# A minibinder for a flavin reductase-like protein

The target is a flavin reductase-like domain-containing protein. Its site combines an acidic N-terminal helix, a hydrophobic patch where a strand meets the C-terminal helix, and a rim of polar loops.

Target sequence: MSFDDFTALVDSPVYVVTASADGQRAGCLVGFAGQCSLQPERFVVWLSTANHTYLVARQATVLAVHLLPQDHSLAERFGARCGADADKFDGLDWTEGPEGTPLLTDAVARFTGQILDRFDGGDHIGFLLAPLTVDANGGTPLSLHQTLDITAGHPA

Starting minibinder, 88 residues: SKERAEELISRLEAMSNEDFLALHDELYDIADKVPPKEHLETFGERLGVEDVEPFFGSAEGFRRFHTMFSGDPFLFKRALLAIAKRHR

Backbone model:
């Protein structure tokens, strides 16, 4: 029995986290995140150190956190590894939020957060966020276990 | 099959982080250079597990799955384990 037997039972939303710093914008699919305080309100997102978005985020002061619609299109776009010359935002409907942080129009819900602190989790760095702005369009957010349905060739 | 699923789980759990990252990088590097069938075969060959296609429905299913998680190798590993454990 291993720790993976525990974590395989855990389902959670998948998120897209976006950042902007030094004239660069980035975004990635995130599977480790959650609210960590009610008073004050706090949320932590965990970014992979292997992902380009982490490099932008560590220079940023604000992140945006997005819950995704049931169709897999945003998850596919932001989950894919992106080379330095690819722009995941090209052709996408998005607007600038605080500090130029990209806000995805088609998200189920999103919030922007001020980065308060960073935590070394190992292969992921935690970013502690204080909410600044919140927007909710409605709908059921895509979960990690629902992303596994992509292999069946069916829409979510 | 349950036996194939347990084998895949066992190989994924036994693989060091260094070896898994190398596999992930290789899969990424060939993803736009080889057909989906060869992409899937490379995955199975590196893990030493035969007949992995049923876990993904098709070679094309594997390509889409890997692409969606290719930005985070450890999330990719988590998702692989979840698929394998569904087939137990």
């Amino acid at each position: 029995m291993s720790f993976d037997d525990f974590t395989a039972l855990v389902d959670s939303p998948v998120y897209v986290v976006t950042a902007s710093a030094d004239g660069q914008r980035a975004g990635c699919l995130v599977g480790f995140a959650g609210q960590c305080s009610l008073q004050p309100e706090r949320f932590v997102v965990w970014l992979s150190t292997a992902n380009h978005t982490y490099l932008v985020a560590r220079q940023a002061t604000v992140l945006a956190v997005h819950l995704l619609p049931q169709d897999h299109s945003l998850a596919e776009r932001f989950g894919a590894r992106c080379g330095a010359d690819a722009d995941k935002f090209d052709g996408l409907d998005w607007t600038e939020g605080p500090e130029g942080t990209p806000l995805l129009t088609d998200a189920v819900a999103r919030f922007t957060g001020q980065i308060l602190d960073r935590f070394d989790g190992g292969d992921h760095i935690g970013f502690l966020l204080a909410p600044l702005t919140v927007d909710a369009n409605g709908g059921t957010p895509l979960s990690l276990h629902q992303t596994l349905d992509i292999t069946a060739g069916h829409p979510a | 099959s349950k036996e194939r699923a347990e084998e895949l789980i066992s190989r994924l759990e036994a693989m060091s982080n260094e070896d898994f990252l190398a596999l992930h990088d290789e899969l990424y590097d060939i993803a736009d250079k080889v057909p989906p069938k060869e992409h899937l075969e490379t995955f199975g060959e590196r893990l030493g597990v035969e007949d992995v296609e049923p876990f993904f429905g098709s070679a094309e299913g594997f390509r889409r799955f890997h692409t969606m998680f290719s930005g985070d190798p450890f999330l990719f590993k988590r998702a692989l384990l979840a698929i394998a454990k569904r087939h137990r």

All structures and effects here are predicted, with no measured binding data behind them. Mutations always refer to the binder, and each design is built on and compared with the best design so far.

## The hydrophobic patch and the acidic helix

D25E/F69H is a predicted loss for binding. In the starting binder, D25 forms a salt bridge with target R81, and F69 rests against target L29 and L144. The mutant cannot be placed reliably, so its contacts are unknown. Polar histidine may suit the patch poorly, but neither mutation is isolated, and both are dropped.

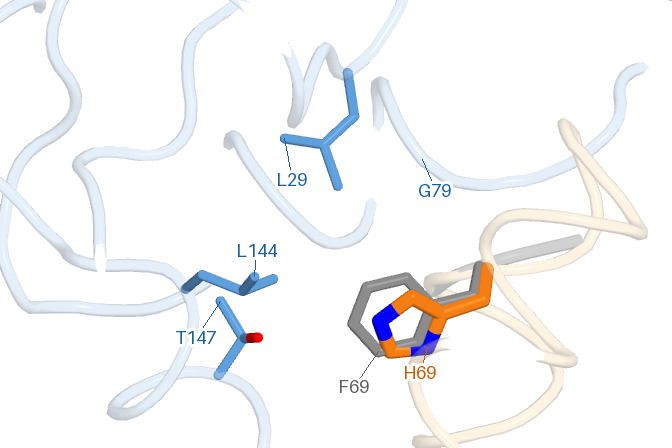
F69H near target L29 and L144, with the old side chain gray, the new one orange and target residues blue. In every panel, a dashed line is a polar contact in that particular model; some don't hold up in repeat predictions, and the text doesn't count them.

Following E13R, the binder is expected to bind far more tightly. The glutamate in helix 1 hydrogen-bonds to target S2 but lies near the like charges of target D4 and D5. Arginine forms salt bridges with both, and binder K85 gains one to D4. Turning repulsion into attraction probably explains the gain, even though binder F69 loses its hydrophobic contacts. E13R is kept.

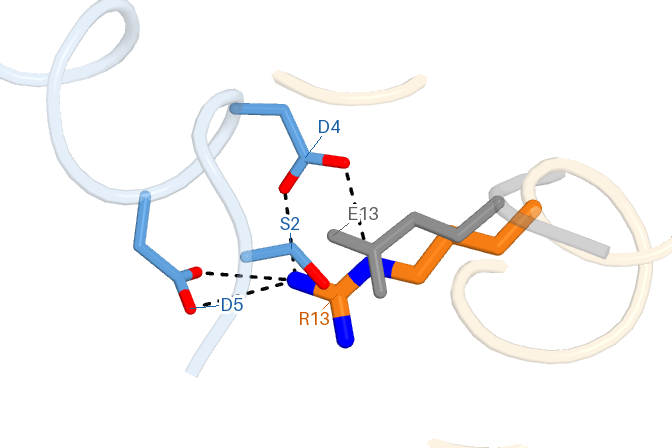
E13R beside target S2, D4 and D5.

Computed affinity following F65L turns out higher. Both side chains, on helix 4, lie against target I150 and T151, while binder F69 regains target L29. The smaller leucine may let that nearby ring settle more comfortably. F65L is carried forward.

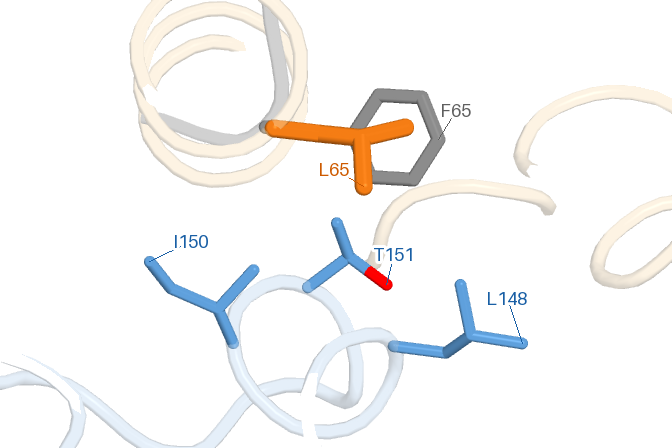
F65L beside target L148, I150 and T151.

M68S is a modelled loss for binding. From helix 4, methionine spans target H72, A75, E76, T147 and I150, whereas serine only grazes its surroundings. A short polar side chain probably leaves this space underfilled, and M68 stays.

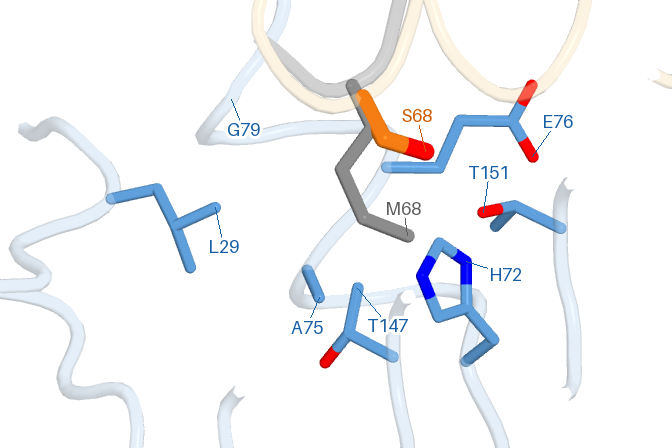
M68S among target H72, A75, E76 and T147.

Following K85G, the binder is predicted to hold the target less tightly. The lysine in helix 5 pairs with target D4 and D5 and hydrogen-bonds to the D4 backbone. Glycine makes no lasting contact, removes a complementary charge and may also loosen the helix. K85 is retained.

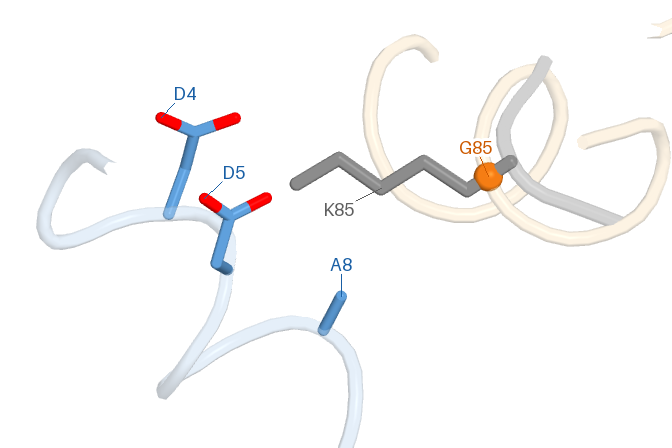
K85G beside target D4, D5 and A8.

Predicted affinity following M68I turns out about the same. Isoleucine keeps target E76, T147 and I150 but gives up H72 and A75, while binder F69 picks up target T147 and L148. Set beside the serine result, this suggests that hydrophobic bulk matters more than exact shape. The best design so far keeps methionine.

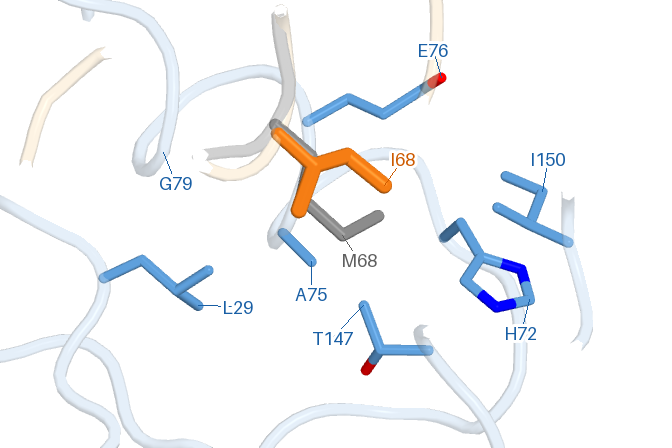
M68I among target E76, T147 and I150.

F56A/K85V is a computed loss for binding. Alanine gives up the contact between binder loop residue F56 and target T151. Valine touches target D4 and A8 but cannot form salt bridges, and binder R13 loses its own to target D5. Lost charge pairing would agree with K85G, although either mutation could contribute. Neither is kept.

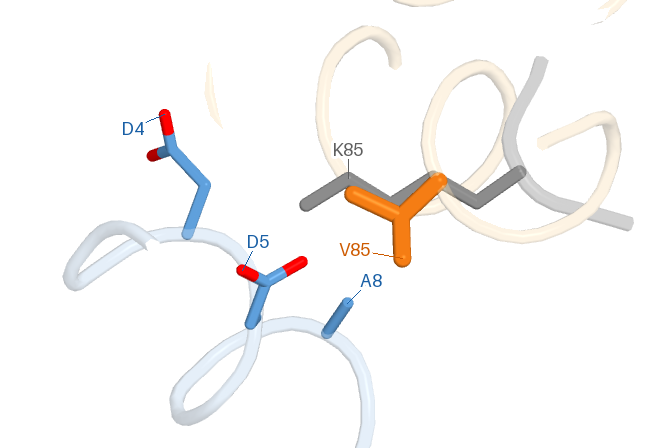
K85V beside target D4, D5 and A8.

Following F69S, the binder is expected to bind far less tightly. The ring at the end of helix 4 covers target L29 and L144, while serine merely brushes target G79. Binder S70 gains backbone hydrogen bonds, but T67 loses one. Leaving the hydrophobic patch uncovered is the likely cost, and F69 stays.

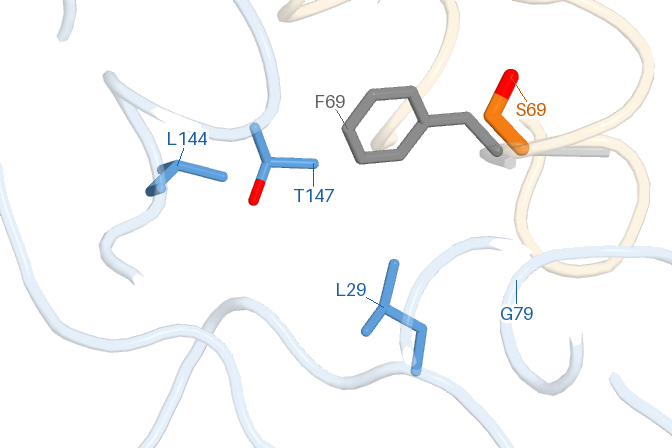
F69S among target L29, G79 and L144.

## The rim and the terminal helices

Modelled affinity following Y28F/R64K is essentially unchanged. Either ring on helix 2 leans on target R81, so the hydroxyl appears dispensable. On helix 4, lysine preserves the contact with target I150 but lacks arginine's salt bridge to target E76. That bridge may be worth little, unless the mutations offset each other. The pair is not adopted.

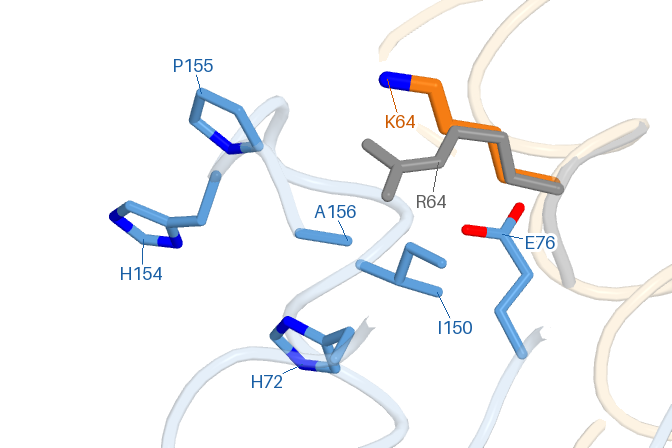
R64K near target E76 and I150.

L65K/I83A is a predicted loss for binding. Lysine trades leucine's contact with target I150 for hydrogen bonds to target T151 and the L148 backbone. In helix 5, alanine loses isoleucine's hold on target L148. The new polar bonds may not repay the lost hydrophobic contact, though the two effects cannot be separated. Both mutations are dropped.

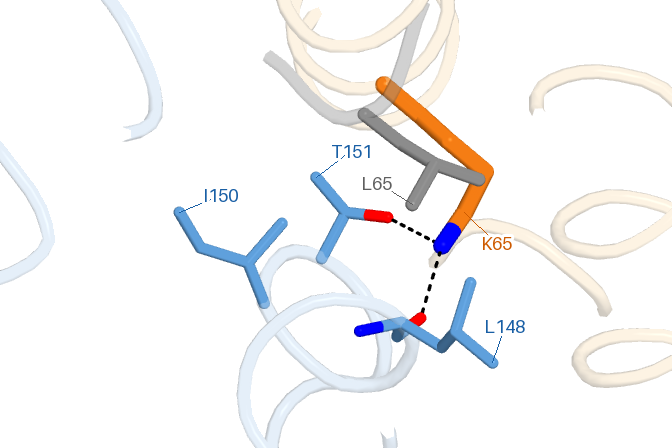
L65K beside target L148, I150 and T151.

Following R13E/F74I, the binder is predicted to bind less tightly. In helix 5, isoleucine meets target F32, D123 and H124, where phenylalanine only skims D123. Glutamate, however, again faces target D4 and D5 in place of arginine's salt bridges, and binder K85 loses its bridge to D4. Given the E13R result, charge reversal is the likelier cause. Neither mutation is kept.

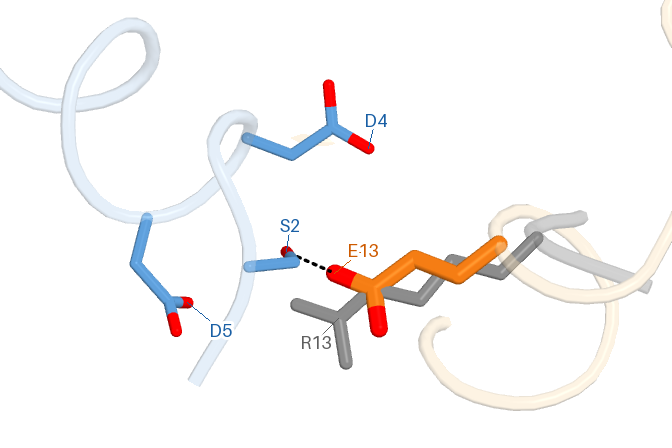
R13E beside target S2, D4 and D5.

Computed affinity following R64Y/R78I turns out lower. Tyrosine replaces the salt bridge to target E76 with a hydrogen bond and lies against target I150 and H154. In helix 5, isoleucine still touches target F32 but loses arginine's hydrogen bonds to the backbone of target T7 and V10. The contacts do not show which change is responsible, and both arginines stay.

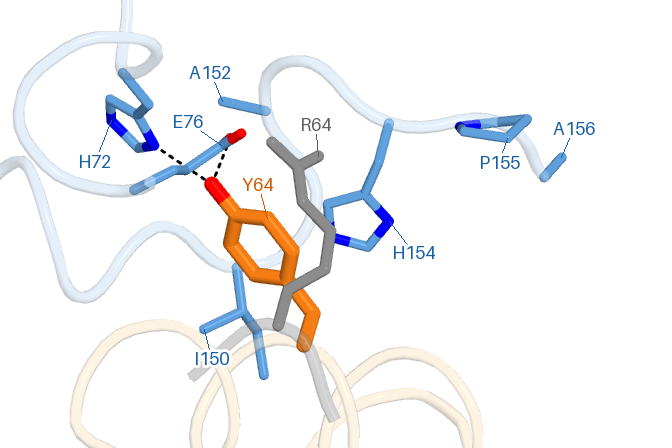
R64Y among target E76, I150 and H154.

G61N/F74Q is a modelled gain for binding. Glycine in helix 4 scarcely reaches the target, whereas asparagine hydrogen-bonds to the backbone of target I150 and rests on T151. Glutamine meets target D123 more fully than phenylalanine does, and binder L75 gains target L144. Neutral polar side chains seem to suit these edges, though neither earns the credit alone. Both are carried forward.

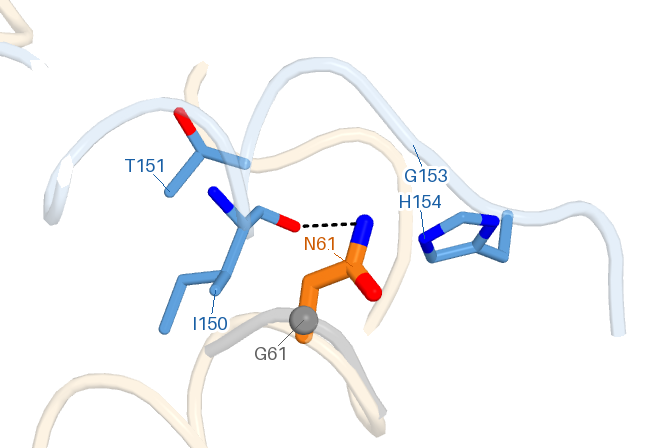
G61N beside target I150 and T151.

## The surface facing binder helix 5

Following Q74R/R86M, the binder is expected to bind less tightly. Arginine at 74 adds a salt bridge with target D123. Methionine at 86 stays against target L148 but forfeits the salt bridge to target D149 and the hydrogen bond to the H145 backbone. Those losses may outweigh the new ion pair, and both mutations are discarded.

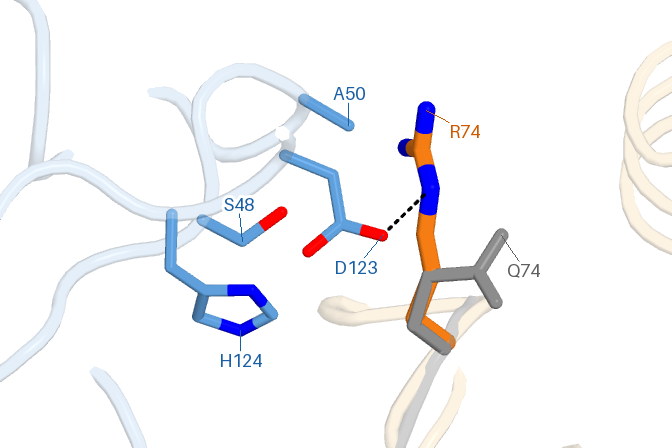
Q74R near target D123 and H124.

Predicted affinity following R78K/A82I turns out higher. Alanine hardly reaches target L148, while isoleucine fits against both L148 and target A8. Lysine keeps the contacts with target F32 and L144 without arginine's hydrogen bonds to target T7 and V10. Better filling at position 82 is a plausible cause, though it is not tested alone. Both mutations are kept.

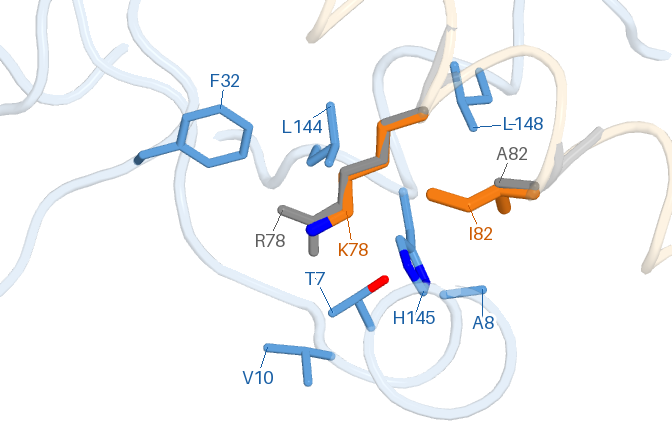
R78K/A82I among target A8, F32, L144 and L148.

## The whole interface

The best design overall carries E13R/G61N/F65L/F74Q/R78K/A82I. It is predicted to bind far better than the start, with a confidently modelled interface.

Final sequence: SKERAEELISRLRAMSNEDFLALHDELYDIADKVPPKEHLETFGERLGVEDVEPFFGSAENFRRLHTMFSGDPQLFKKALLIIAKRHR

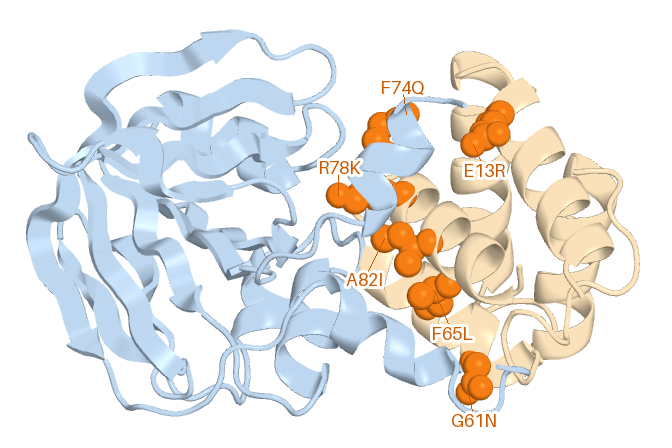
The final complex, with the target pale blue, the binder pale orange and side chains that differ from the start as orange spheres.

The predictions favor positive charge at binder positions 13 and 85, facing target D4 and D5. At the hydrophobic patch they favor phenylalanine at 69, methionine or isoleucine at 68, and leucine at 65. Paired mutations lend less direct support to neutral polar side chains at 61 and 74, lysine at 78 with isoleucine at 82, and retention of binder F56, I83 and R86.

The changes to avoid are an acid at 13, a small polar residue at 68 or 69, and removal of the lysine at 85. An added hydrogen bond or salt bridge does not ensure better predicted binding when established contacts are lost in the same design.